The starting design is a 115-residue nanobody modelled against the uncharacterized 12.4 kDa protein of the nrdA-td intergenic region of phage T4, which it meets mainly through CDR2 and CDR3.

Target sequence: MTNYSSVGRLCRVVNKYKSDFDVNIHRGTFWGNYVGKDAGSREAAIELFKKDFIRRIKSGEITKAHLEPLRGMRLGCTCKPKPCHGDIIAHIVNRLFKDDFQVEDLCN

Starting design: QLQLVESGGGLVQAGGSMRLSCAASRNTKDFWSGWHRQAPGKQRELVAKIYRRYISYADSVKGRFTISRDNTKNTVYLQMNSLKVEDTAVYYCAALNLDTVKLYWGQGTQVTVSS

Predicted starting complex, target first:
Amino acid sequence: MTNYSSVGRLCRVVNKYKSDFDVNIHRGTFWGNYVGKDAGSREAAIELFKKDFIRRIKSGEITKAHLEPLRGMRLGCTCKPKPCHGDIIAHIVNRLFKDDFQVEDLCN
Amino acid sequence: QLQLVESGGGLVQAGGSMRLSCAASRNTKDFWSGWHRQAPGKQRELVAKIYRRYISYADSVKGRFTISRDNTKNTVYLQMNSLKVEDTAVYYCAALNLDTVKLYWGQGTQVTVSS
């Protein structure tokens, strides 16, 4: 599938105080990291989010129809340049809409 | 609540043109909007989308279909030119609030392209 106005653009995370962004991913939105709120480290919070996000995709709670709108979008966070849960979202979106990749191929 | 109503479908000869409309019950200027289609026995597929300044098309319709938005009428359009028999399908419009992921669908409009 060719994107006329955003060909080659990947879904990615930006710092919303340093850049324009398209989608808010903080708590208060659907995309927030609720399962990682009380984790003991940033890395632990991201890992909890990853497992939960993949589970929700495989169960059908989050579908390709929910994820396709994120293709090519800038996900706004306050964490960059540090890693955040948005990196998981962006990575999965960029993989799911390549040819040959299926939701069943996601690994927890 | 958001209601979406498609119109403009019908029968058209191959090579012809048709314009679909998706009227929303309220302002959707900040929503992701898309046109999907489903042919008999096939999965529903996205054919065109519009969000803010971003527009994209499926490869099978690129150069023939154009999506546009008129925010004063709360309406998203799909202009379909050079229609082919394989464009025959029920066409659905969709709108998504990206913050809440609430996805709204219209009831669909049939497009039949005859040779």

All structures and binding effects described here are computed rather than measured. Residues are numbered sequentially along each chain, not by an antibody scheme.

In CDR3, L96 lies against target P69, while L98 touches target V23 and P69 and makes a backbone hydrogen bond to target W31. D99 rests on target T29 and pairs backbones with target F30, and V101 meets target F30, W31 and H66. CDR2 makes more polar contacts. Y51 and Y54 hydrogen-bond to target D22 and lean on target M73, while R52 forms a salt bridge with that same aspartate. W32 of CDR1 also covers target P69, and framework L46 touches target E68.

The first variant is I55→T/L96→F/D99→E, and predicted binding moves upward. T55 gives up the backbone hydrogen bond that isoleucine makes with target S5. F96 keeps the contact with target P69, now through an aromatic ring, and the longer E99 reaches target N24 while holding its T29 and F30 contacts. Elsewhere, W32 gains a hydrogen bond to the backbone of target P69, and binder K49 a salt bridge with target E68. This comparison cannot divide the credit among the mutations, and all three pass into the working design.

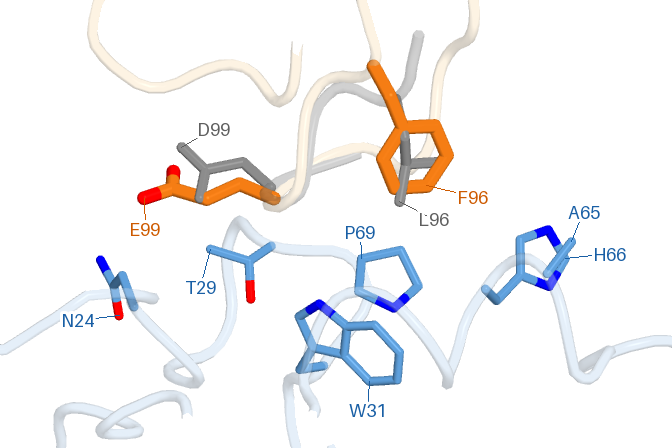
D99→E and L96→F near target N24, T29 and P69, with old side chains in gray, new ones in orange and target residues in blue. Here and below, any dashes link polar atoms that lie close in one sampled model; only those that persist from model to model count as bonds in the text.

With W32→I/T100→M, modelling suggests that the binder retains about the same affinity. I32 only grazes target P69 and loses the hydrogen bond to it, whereas M100 settles on target T29, where threonine merely brushes target F30. The binder shifts, losing the K49 salt bridge but picking up target T2 and Y4. Gains and losses may cancel, and neither mutation is kept.

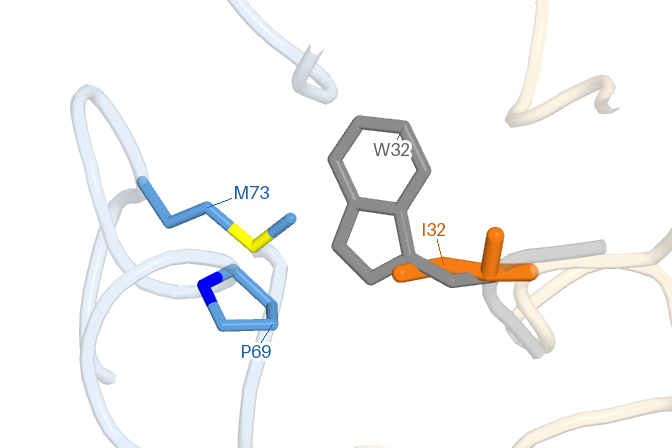
W32→I beside target P69 and M73.

Against the working design, R53→D/E99→S/T100→I likely loses on predicted binding, and by a wide margin. Beforehand, R53 sits near the like-charged target R9, E99 lies along target N24, T29 and F30, and T100 is hardly engaged. An acid at 53 might be expected to relieve repulsion, but the variant cannot be placed reliably on the target, so no contacts reveal which mutation does the harm. All three are dropped.

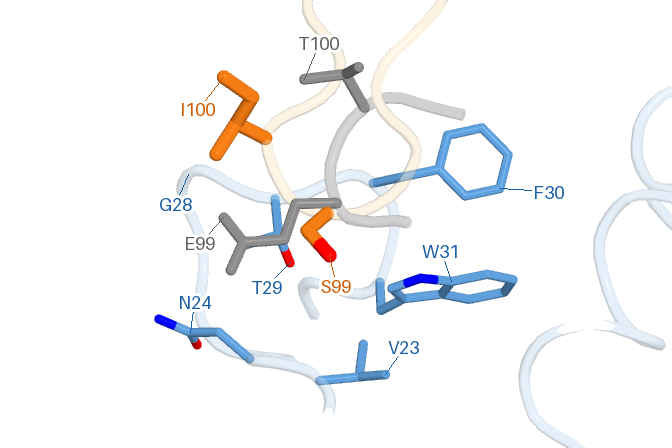
E99→S and T100→I near target N24, T29 and F30.

The predicted effect of W32→N is target engagement comparable to the working design. The small amide gives up the tryptophan's packing and hydrogen bond at target P69, while binder R53 and Y54 find target M1 and T2. A large ring at 32 thus seems dispensable in this background, but with nothing gained, W32 stays.

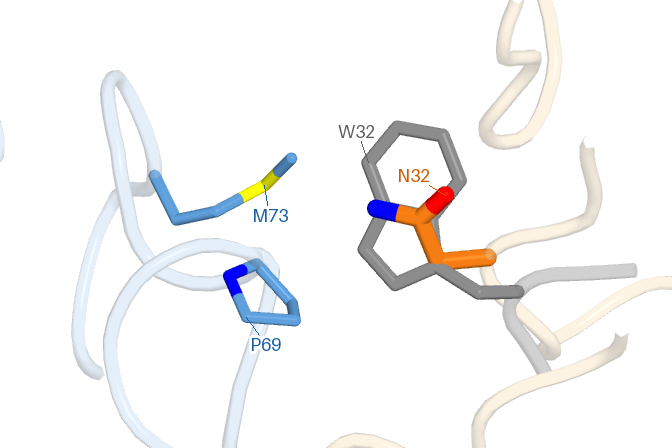
W32→N beside target P69 and M73.

Next comes R52→F, which diminishes predicted binding. The arginine hydrogen-bonds to the backbone of target F21 and pairs with target D22, although it also lies near the positive target R74. Phenylalanine can make neither polar interaction, and the model finds no dependable binding position. Those interactions probably outweigh the repulsion, and R52 is retained.

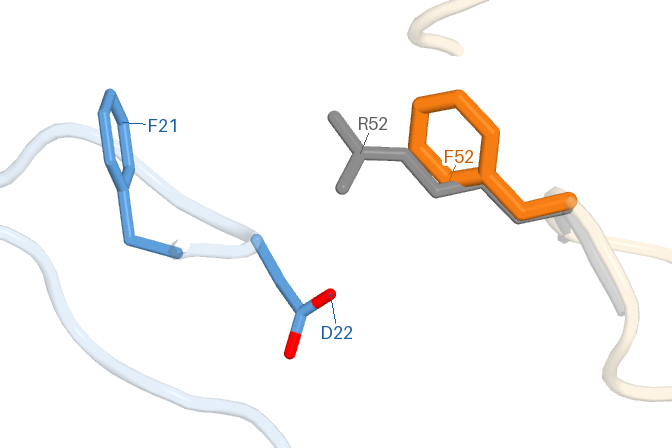
R52→F with target F21 and D22.

For the reversion E99→D, the computed direction of binding is slightly downward. Aspartate preserves the contact with target T29 and the backbone pairing with target F30 but, being a methylene shorter, no longer reaches target N24. New hydrogen bonds from CDR2 to target Y4 and D22 apparently do not make up for it. This isolates a small benefit for E99, which stays.

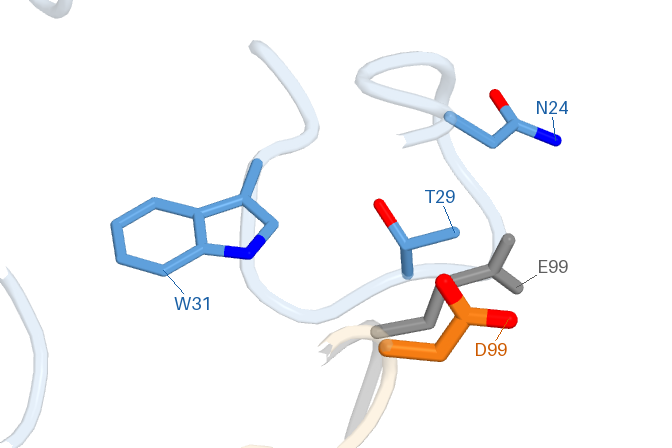
E99→D near target N24, T29 and W31.

Modelling suggests that upon L98→F the binder gains a great deal of affinity. Leucine touches target V23 and P69; the ring keeps both and extends to target L70 and M73, although the backbone hydrogen bond to target W31 goes. The nanobody resettles, with H36 hydrogen-bonding to target E68, L46 lying against that glutamate, and K49 bonding to the backbone of target R71. The salt bridges of K49 and R52 are both lost, so fuller coverage of this hydrophobic patch appears to be worth more than those charge pairs. F98 joins the working design.

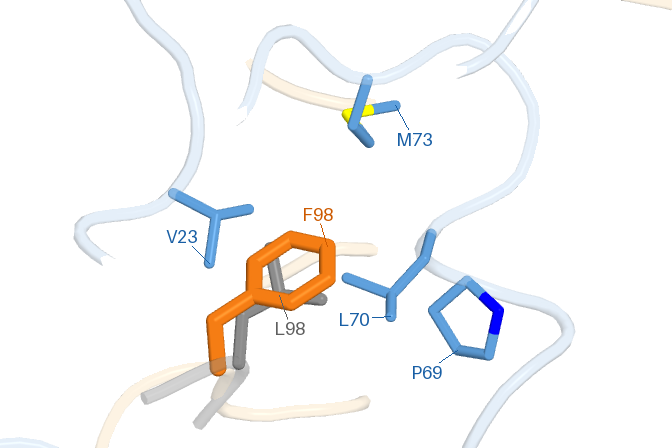
L98→F among target V23, P69, L70 and M73.

Set against this new working design, W32→M/F96→I is predicted to lose heavily on binding. The local contacts do not explain it, since M32 still touches target P69 and I96 still touches target H66 and P69. The binder moves, however: H36 and L46 leave target E68, and K49 turns from target R71 to E68. One or both aromatic rings may be holding the favored orientation, and both are kept.

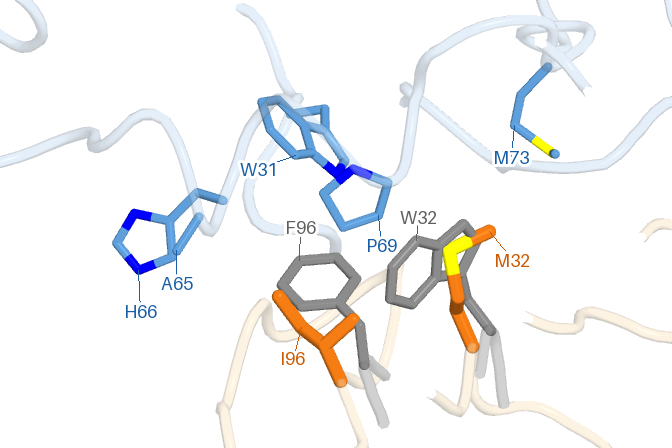
W32→M and F96→I around target H66, P69 and M73.

With Y51→K, predicted target engagement is reduced. Tyrosine lies against target D22 and M73 and hydrogen-bonds to the aspartate's backbone, whereas lysine keeps only the methionine contact and forms no salt bridge with the nearby acid. Binder T55 and Y57 gain contacts with target S5, but H36 loses its bond to target E68. The site seems to suit a ring and hydroxyl better than a positive charge, so Y51 remains.

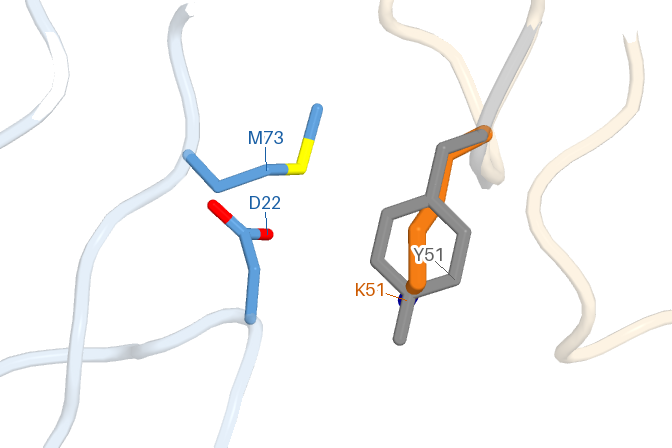
Y51→K with target D22 and M73.

Here Y54→L is examined, and predicted binding is essentially unaffected. In the working design Y54 rests on target R9 and M73, and leucine holds only M73. The binder shifts so that L46, K49 and S56 meet target Y4, which may compensate. The mutation is not carried forward.

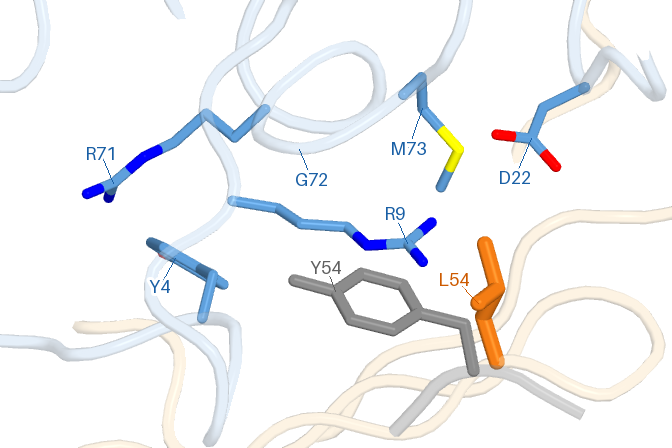
Y54→L near target Y4, R9 and M73.

For Y54→E, predicted binding moves in neither direction to any clear degree. Glutamate trades the ring's packing for a salt bridge with target R9. As the binder adjusts, R52 regains its salt bridge with target D22, while K49 leaves target R71 and comes near the like charge of target R9. Position 54 appears to tolerate quite different chemistries, and the tyrosine is left in place.

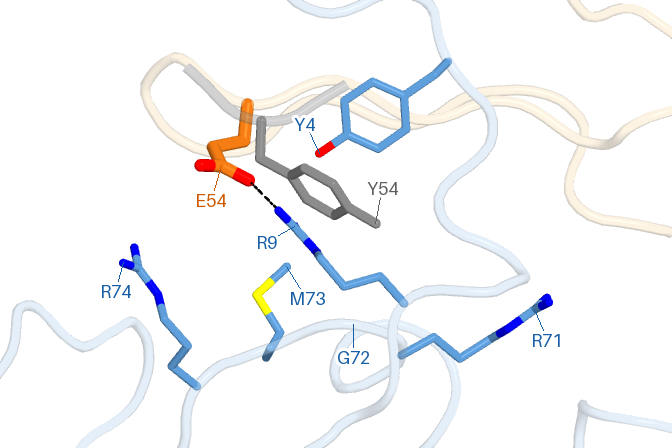
Y54→E near target R9, M73 and R74.

Upon F98→H, modelling suggests a large loss of affinity. Histidine keeps target V23 and makes hydrogen bonds to the backbone of target D22 and, through its own backbone, to target W31, but it lets go of target P69, L70 and M73. The H36, L46 and K49 contacts that arrived with F98 also disappear as the binder shifts. A smaller, polar ring seems a poor match for this greasy surface, even with the salt bridges restored. F98 stays.

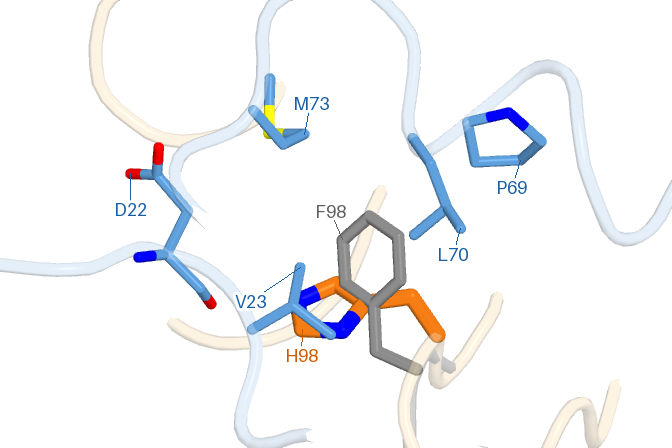
F98→H among target D22, V23, P69, L70 and M73.

Against the working design, Y51→N/Y54→E/V101→L is expected to lose badly on binding. The original residues contact target D22 and M73 (from 51), R9 and M73 (from 54), and F30 and H66 (from 101); the variant has no trustworthy placement to compare. Because Y54→E alone is neutral, suspicion falls on the other mutations or on the combination. None is adopted.

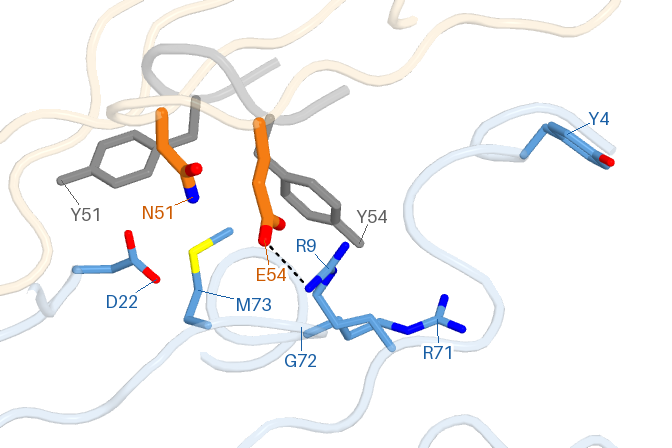
Y51→N and Y54→E near target R9, D22 and M73.

The computed effect of F98→H/V101→A is sharply reduced target engagement. H98 touches target V23 and P69 this time but again misses L70 and M73, while A101 keeps target F30 and loses H66. The binder shifts, and H36 and L46 again leave target E68. Histidine alone causes a large drop, so this result says little about the alanine. The working design is unchanged.

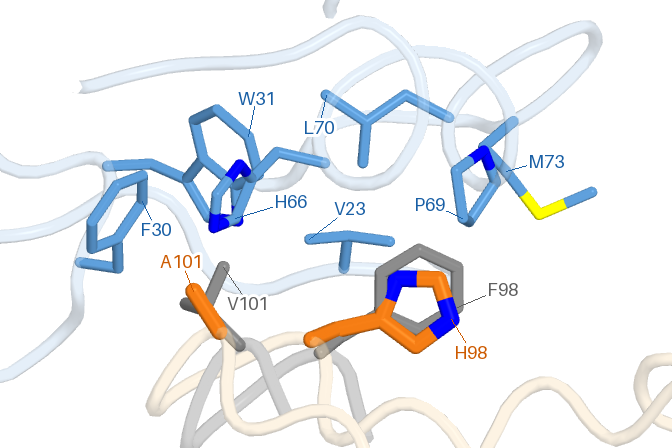
F98→H and V101→A with target V23, F30, H66, P69, L70 and M73.

The next variant, L103→Q, leaves predicted binding about where it is. Leucine sits on target A65, which glutamine scarcely reaches. The binder moves, losing the H36 hydrogen bond while I50 and T55 pick up target T2 and N3. The contact with target A65 looks peripheral or easily offset, and L103 is retained.

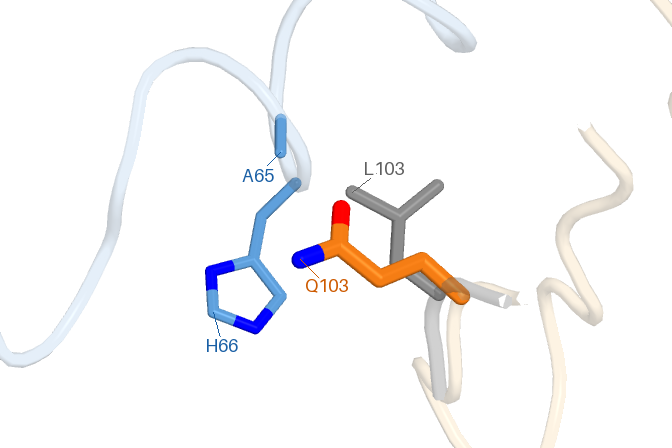
L103→Q beside target A65 and H66.

For S56→G/V101→A, the predicted direction of binding is upward. S56 has no consistent target contact, and glycine only brushes target Y4; A101 keeps target F30 but gives up H66. These contacts alone do not explain a gain. Nearby, though, F96 now reaches target W31, and E99 recovers its contact with target T29 and its backbone pairing with target F30, while H36 loses its bond to target E68. A smaller residue at 101 may let CDR3 seat more closely, or glycine may relax CDR2, but neither is tested alone. Both enter the working design.

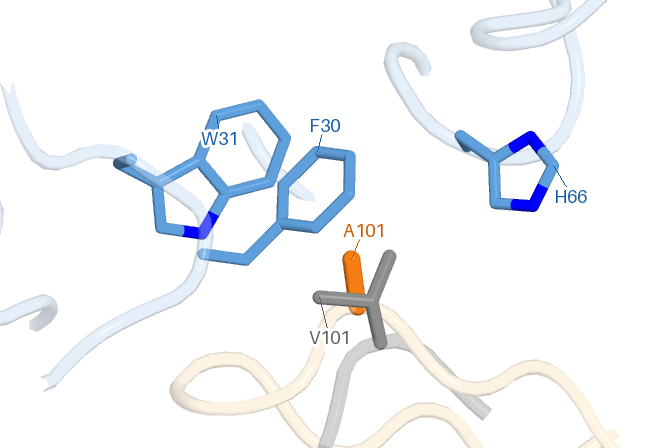
V101→A with target F30, W31 and H66.

With L103→Y, modelling suggests that the binder keeps roughly its affinity. Tyrosine still rests on target A65 and adds a hydrogen bond to its backbone. In the shifted complex, however, F96 leaves target W31, and K49 gains a salt bridge with target E68 while nearing the positive target R71. The changes seem to balance, and the mutation is set aside.

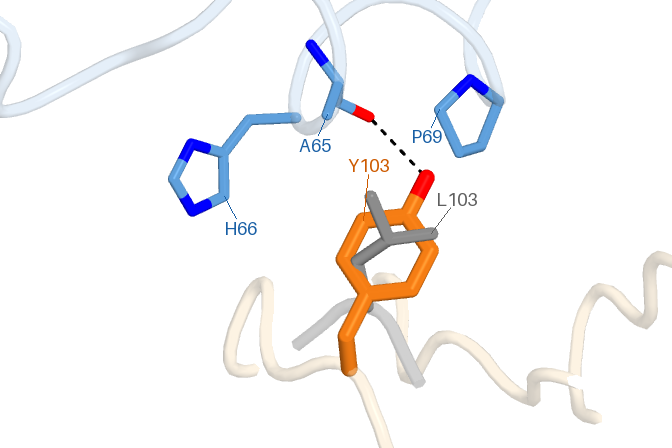
L103→Y beside target A65, H66 and P69.

The best design overall carries I55→T/S56→G/L96→F/L98→F/D99→E/V101→A. It is predicted to bind far better than the starting design, and its interface is modelled with confidence.

Final design: QLQLVESGGGLVQAGGSMRLSCAASRNTKDFWSGWHRQAPGKQRELVAKIYRRYTGYADSVKGRFTISRDNTKNTVYLQMNSLKVEDTAVYYCAAFNFETAKLYWGQGTQVTVSS

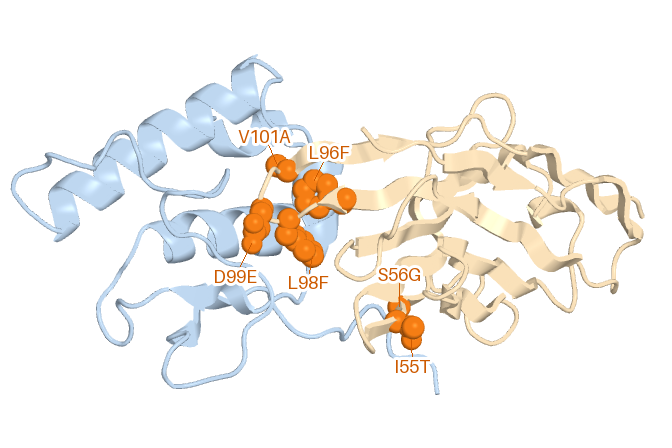
The whole final complex, with the target in pale blue, the binder in pale orange and the side chains that differ from the start as orange spheres.

Above all, the predictions favor a large nonpolar ring at binder position 98, where phenylalanine spans target V23, P69, L70 and M73. Beside it, F96 covers target W31, H66 and P69, and W32 adds to the proline contact. Replacing those two together is costly, although W32 alone is dispensable in the earlier L98 background. Glutamate is slightly preferred to aspartate at 99, whose backbone pairs with target F30, and the small residues G56 and A101 are favored as a pair. In CDR2, the models favor tyrosine at 51 and arginine at 52, which hydrogen-bond to the target backbone at D22 and F21, while positions 54 and 103 accept every single substitution tried. The changes to avoid are a polar ring at 98, loss of the Y51 or R52 side chains, and the combination R53→D/E99→S/T100→I. Added salt bridges are not predicted to repay lost coverage of the target's hydrophobic patch.